# Fitting a minibinder to an Arcobacter protein

How can a small protein grip a site built mostly from β-strands? It must satisfy backbone hydrogen-bonding groups, cover oily side chains and accommodate the charges among them. Here an 82-residue minibinder meets such a site on an organic solvent tolerance-like N-terminal domain-containing protein from an unclassified Arcobacter.

Target: MMKYLISLLIITALFSQAKETPKNQLIIDAEQFEAHDNKGLSIFTGNVKMTRVKDKLDSDILEVYMTPLKKGASKQKRVVLKYIAIGNVSFEIFTKGKHYKGRGEKVIYKPTILEYEIIGKGSIKELTEDKTLIGDRIILNQTTGESKVSGNKNKPVRFIMQIESK

Starting binder: DDDELYLPDYKVKDGKLVRENAKVSDDAEPMVNRYKAPKGQLYSAVNMAVELFQALGFIVLEVEIDKDDNSFTLTLVADDDN

Computed backbone of the complex, before any changes:
């Protein structure tokens, strides 16, 4: 596995519990909702379409992991620990004056450490500056600004950008 | 039939479960989300969905349960209390 250190952009809006938007609007369209309470797991299935203000995510499945309930903890405050979007994942995000589009077979977001992972034919395109990152596994950490990209023998890492002329 | 509804902050009004003592701003715009549940899991799905959207920063104002369709509907507003 070859890892490339590539400084890449912050992706915060879609999975975030961000408090910056005056109106916090969230719509999750799905055909079915399943509960797995012992795991703190909620599963949306069937043509999942998540919209938060202008940000969008589509997938076949969306799993949301919350703090599991423990026996006898009737007043436990629950927080979301992890989001996993699975199957034909695509997303579009507008943040800090930038416009992102991405896709992959699976996308994992951990809000507690602000880390995104795109797995399987992953790509992220920043459309404002026309930058594209392609890899089989893309890990983005928003806190450190670090990115890690891995390919495989059949699909190596590719970074595409426009070279500015002065 | 082990599936039980547990929504202690809600009372039945006009055939819907309505959140007691919700503080909602005058300009709040409600959002509606409707889901089918797996057979035998309707009330568990409702319980978890209410908890999920509250964890996501929303107030669940109303819950409507359709036993014939095995589905439920949540009416949400953003929680301005932060």
């Amino acid at each position: 596995m070859m890892k490339y250190l590539i400084s890449l952009l912050i992706i915060t809006a879609l999975f975030s519990q961000a408090k910056e938007t005056p109106k916090n609007q969230l719509i999750i369209d799905a055909e079915q909702f399943e509960a797995h309470d012992n795991k703190g797991l909620s599963i949306f299935t069937g043509n999942v379409k998540m919209t938060r203000v202008k940000d969008k995510l589509d997938s076949d499945i969306l799993e949301v992991y919350m703090t599991p309930l423990k026996k006898g903890a009737s007043k436990q405050k629950r927080v979301v620990l992890k989001y996993i979007a699975i199957g034909n994942v695509s997303f579009e995000i507008f943040t800090k004056g930038k416009h992102y589009k991405g896709r992959g077979e699976k996308v994992i977001y951990k809000p507690t450490i602000l880390e995104y992972e795109i797995i399987g034919k992953g790509s992220i395109k920043e459309l404002t500056e026309d930058k594209t990152l392609i890899g089989d596994r893309i890990i983005l950490n928003q806190t450190t600004g670090e990115s890690k990209v891995s390919g495989n023998k059949n699909k190596p890492v590719r970074f595409i950008m426009q070279i500015e002329s002065k | 039939d082990d599936d039980e509804l547990y929504l202690p902050d809600y009372k039945v009004k006009d055939g819907k479960l309505v959140r007691e003592n919700a503080k909602v701003s005058d300009d709040a715009e409600p959002m509606v989300n409707r889901y089918k549940a797996p057979k035998g899991q309707l009330y568990s799905a409702v319980n978890m969905a209410v908890e999920l959207f509250q964890a996501l920063g929303f107030i669940v104002l109303e819950v409507e349960i359709d036993k014939d369709d095995n589905s439920f509907t949540l009416t949400l507003v953003a929680d301005d209390d932060n």

All structures and outcomes here are computed, not measured. Each mutant is built from, and compared with, the working design, the best so far. Mutations always refer to the binder.

## 1. A45W

Does A45W make the binder stick better?

Result: No, predicted binding is far worse. A45, in the binder's first helix, rests against target F33. Tryptophan leaves no reliable pose, suggesting too little room for its rings.

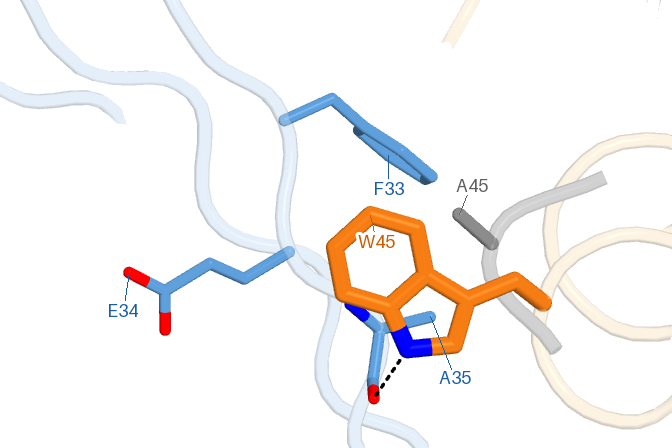
A45W near target F33, E34 and A35, with the old side chain gray, the new one orange and target residues blue. Dashes in these pictures mark polar contacts in a single prediction; the text follows the consensus of the predictions, so the two can differ.

## 2. Y35F

After Y35F, how well does the binder bind?

Result: Probably far less well. Y35, on the binder's third strand, hydrogen-bonds to the backbone of target I28 and touches I28, A30, F33 and F44. Removing only its hydroxyl leaves the complex uncertain, so that bond likely anchors the ring.

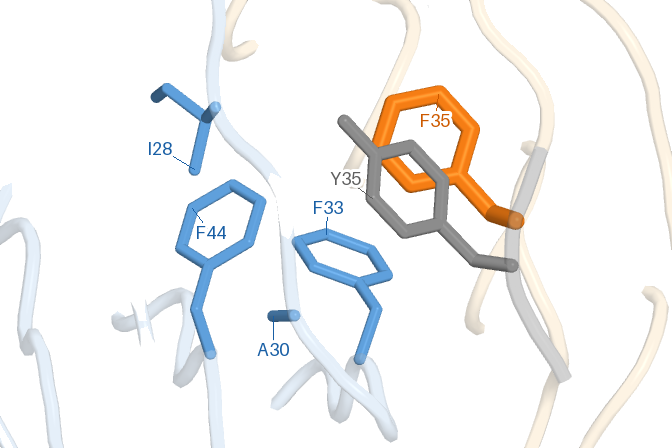
Y35F with target I28, A30, F33 and F44.

## 3. A45L and A55S

What is the net effect of A45L with A55S?

Result: A large predicted loss, with no dependable pose. Both sit in the first helix, where A55 only grazes the target. Leucine may crowd target F33, but the two effects cannot be separated.

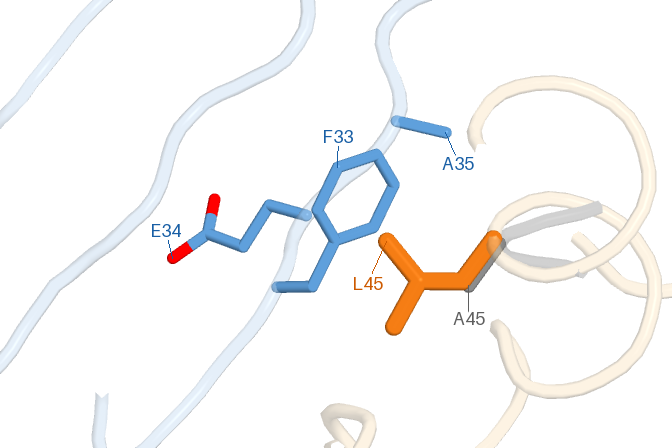
A45L overlaid on the earlier pose, near target F33, E34 and A35.

## 4. F58L

How does F58L compare with the working design?

Result: It comes out ahead in predicted affinity and is carried forward. On the fourth strand, phenylalanine touches target N24, Q25 and L26. Leucine keeps only L26, but binder L56 now meets L26 too, perhaps giving a snugger nonpolar fit.

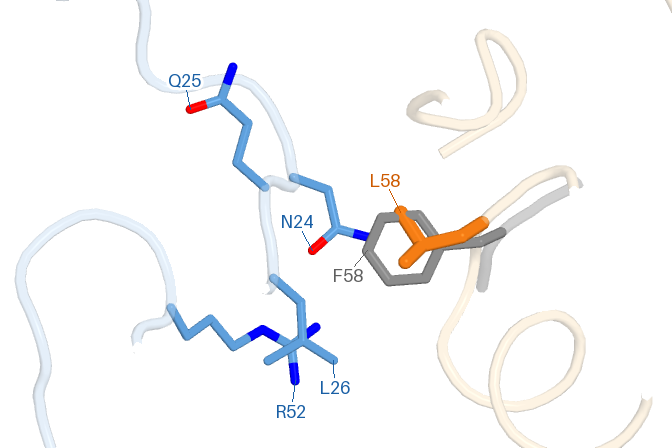
F58L with target N24, Q25, L26 and R52.

## 5. A45S

Does A45S tighten binding?

Result: No, modelled binding is much weaker. Serine still touches target F33, while binder D27 loses a salt bridge to target K23. Since larger residues also fare badly, position 45 seems to need something both small and nonpolar.

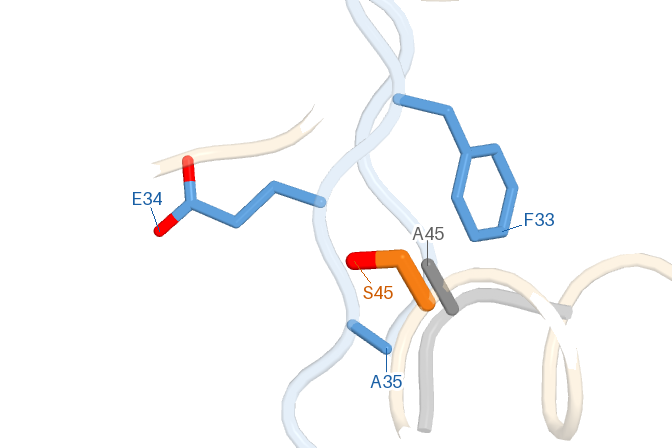
A45S beside target F33, E34 and A35.

## 6. E51L

How well does the binder hold after E51L?

Result: Probably much less well. E51, in the first helix, forms a salt bridge with target R78. Leucine merely brushes target M66 and R78, apparently a poor exchange for the charge pair.

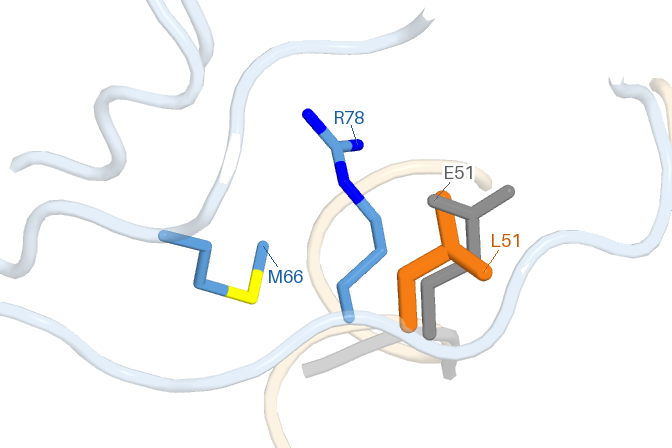
E51L with target M66 and R78.

## 7. L56Q

What does L56Q do to binding overall?

Result: It brings a large computed loss. This helix leucine lies against target L26, V80 and Y83. Glutamine keeps L26 and hydrogen-bonds to target R52 and Y83, but gives up packing against V80 and Y83. The new bonds may not repay the cost of taking an amide out of water.

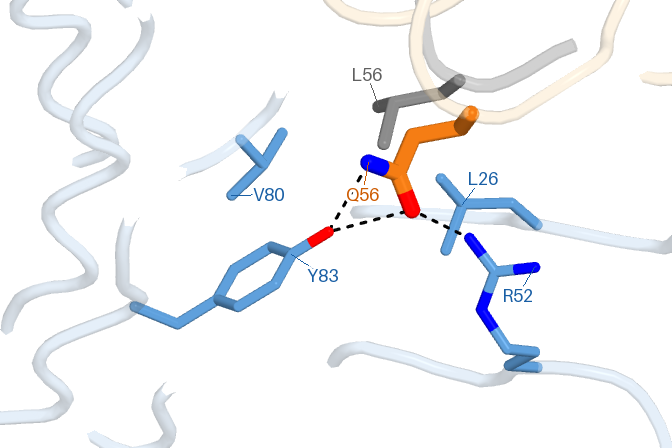
L56Q among target L26, R52, V80 and Y83.

## 8. L58Y

How does L58Y measure up?

Result: It outperforms the working design in predicted affinity and replaces it. Tyrosine keeps target L26, regains Q25 and hydrogen-bonds to the L26 backbone. That bond, absent with phenylalanine and leucine, may outweigh the contacts lost elsewhere, including binder F53 against target I28.

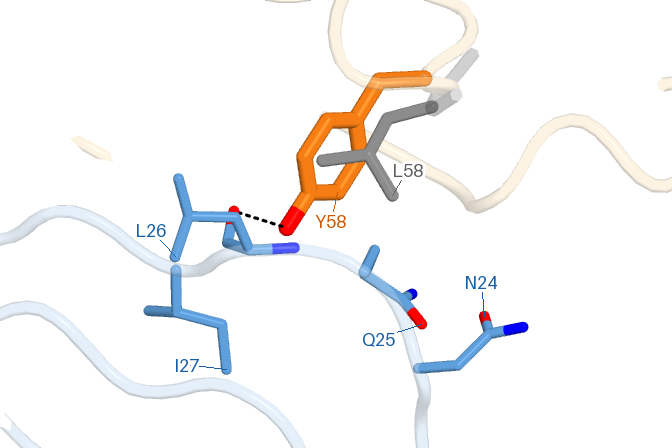
L58Y with target N24, Q25, L26 and I27.

## 9. E29V

Does E29V help the binder stick?

Result: No, predicted binding worsens. This loop glutamate only skims target K23, and valine makes no lasting contact, although binder M31 regains target Q25. The contacts do not explain the drop.

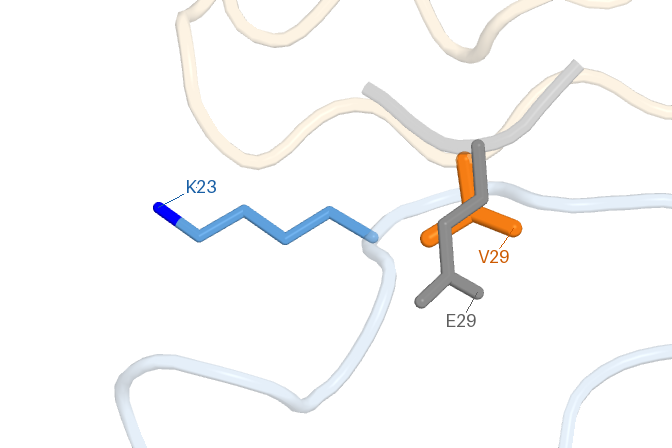
E29V with target K23.

## 10. A37Y and A55M

After A37Y and A55M, how strong is binding?

Result: Probably far weaker, with no trustworthy pose. Loop residue A37 lightly touches target Q32 and F33, as helix residue A55 does M66 and R78. Either larger side chain might obstruct docking.

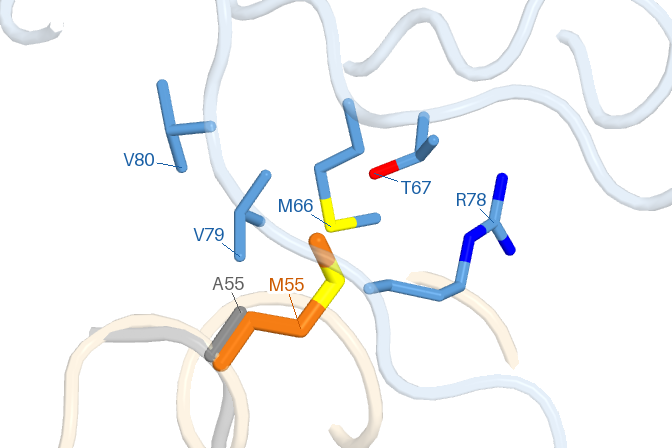
A55M overlaid on the earlier pose, near target M66, T67, R78, V79 and V80.

## 11. E51I

What is the net effect of E51I?

Result: A large loss in modelled binding. Isoleucine makes real contact with target M66 and R78, and binder A55 also reaches R78. Yet the salt bridge is gone, as with leucine, suggesting that charge matters more here than packing.

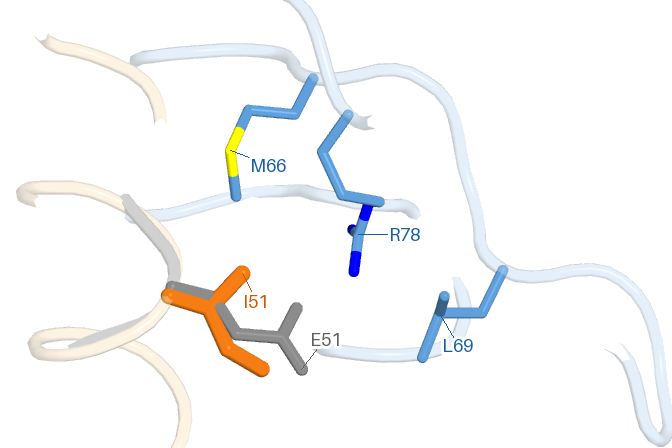
E51I with target M66, L69 and R78.

## 12. E29Y and N33K

How does E29Y with N33K compare?

Result: It beats the working design in predicted affinity, and both mutations are kept. On the third strand, N33K trades a hydrogen bond to the target's I28 backbone for a salt bridge with target D29. Binder Y29 finds no stable contact. The charge pair is a plausible cause, though this mutant alone cannot establish that.

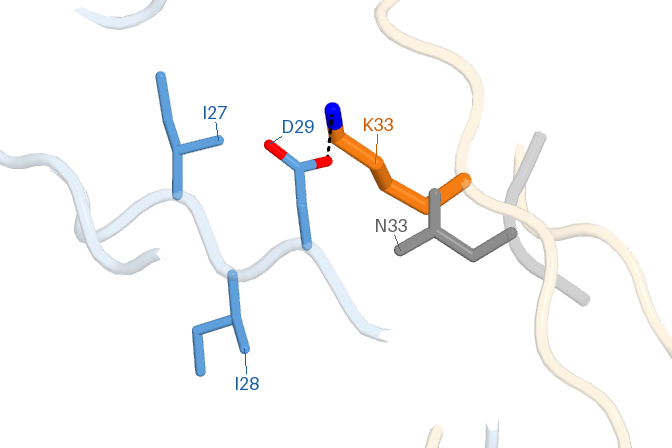
N33K with target I27, I28 and D29.

## 13. R34Q and A49K

Do R34Q and A49K improve the grip?

Result: No, predicted binding is far worse and the pose becomes uncertain. Strand residue R34 hardly touches target A30, whereas helix residue A49 sits against target F33. A long, charged lysine may fit poorly beside that ring, but R34Q could also contribute.

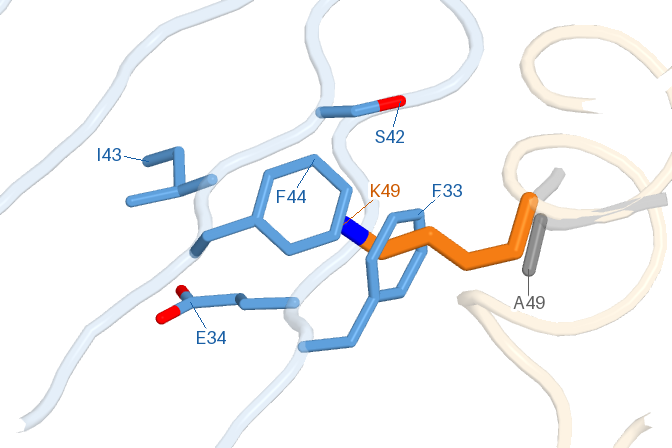
A49K overlaid on the earlier pose, near target F33, E34, S42, I43 and F44.

## 14. K33R and D80E

After K33R and D80E, how well does the binder bind?

Result: Probably about as well, so neither is kept. Arginine preserves the salt bridge to target D29 and also leans against it. Loop position 80 makes no sustained contact with either acid. Either positive side chain seems to serve at 33.

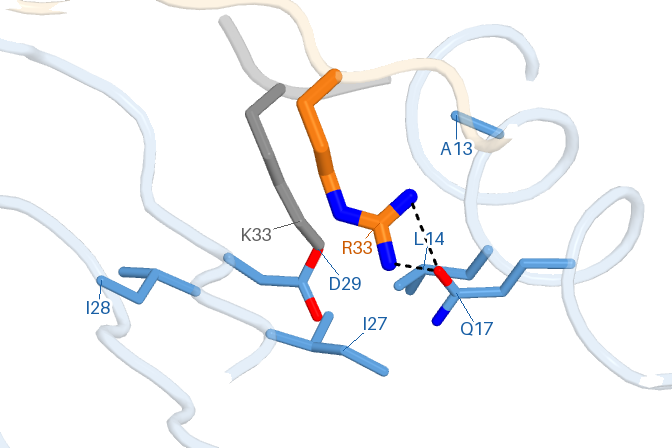
K33R with target A13, L14, Q17, I27, I28 and D29.

## 15. Y29E

What net effect does Y29E have?

Result: Essentially none on predicted binding, and Y29 stays. Neither side chain holds the target from this loop. Because the reversal leaves N33K in place, it points to lysine as the source of mutant 12's gain.

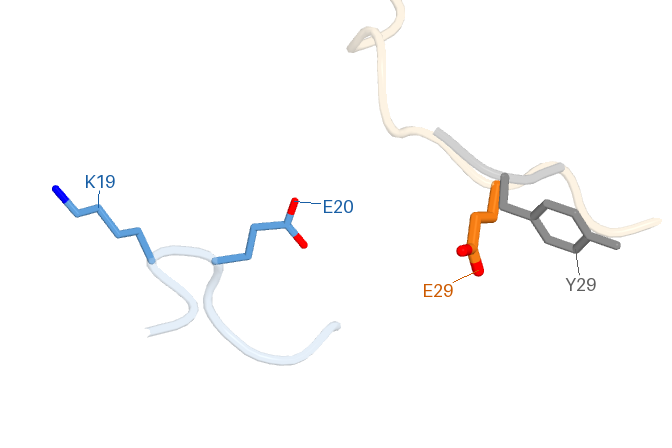
Y29E with target K19 and E20.

## The final design

The best design is mutant 12, carrying E29Y, N33K and F58Y. It has a confidently modelled interface and far better predicted binding than the start.

Final binder: DDDELYLPDYKVKDGKLVRENAKVSDDAYPMVKRYKAPKGQLYSAVNMAVELFQALGYIVLEVEIDKDDNSFTLTLVADDDN

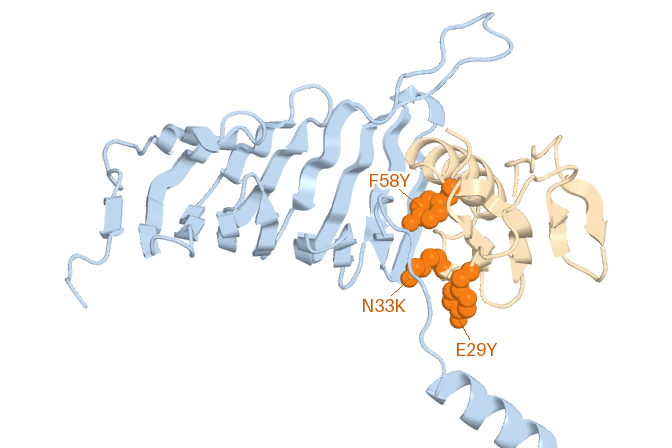
The final complex, with the target pale blue, the binder pale orange and side chains changed from the start as orange spheres.

## What does this target want?

The predictions favor a nonpolar core around target F33 and F44. Binder A45, M48, A49, L52 and F72 surround F33, while L52 and F53 meet F44. Position 45 does best as alanine, and 56 prefers leucine to glutamine.

They also favor specific polar anchors. Binder Y35 and Y58 hydrogen-bond to the target backbone at I28 and L26, and binder K36 pairs backbone to backbone with target E31 and F33. Glutamate at 51 suits target R78, and lysine or arginine at 33 suits target D29.

The models argue against bulk or polarity at 45, losing the hydroxyl at 35, oily replacements at 51 and valine at 29. Enlarging binder positions 37, 49 or 55 looks risky, though each is tested only alongside another mutation.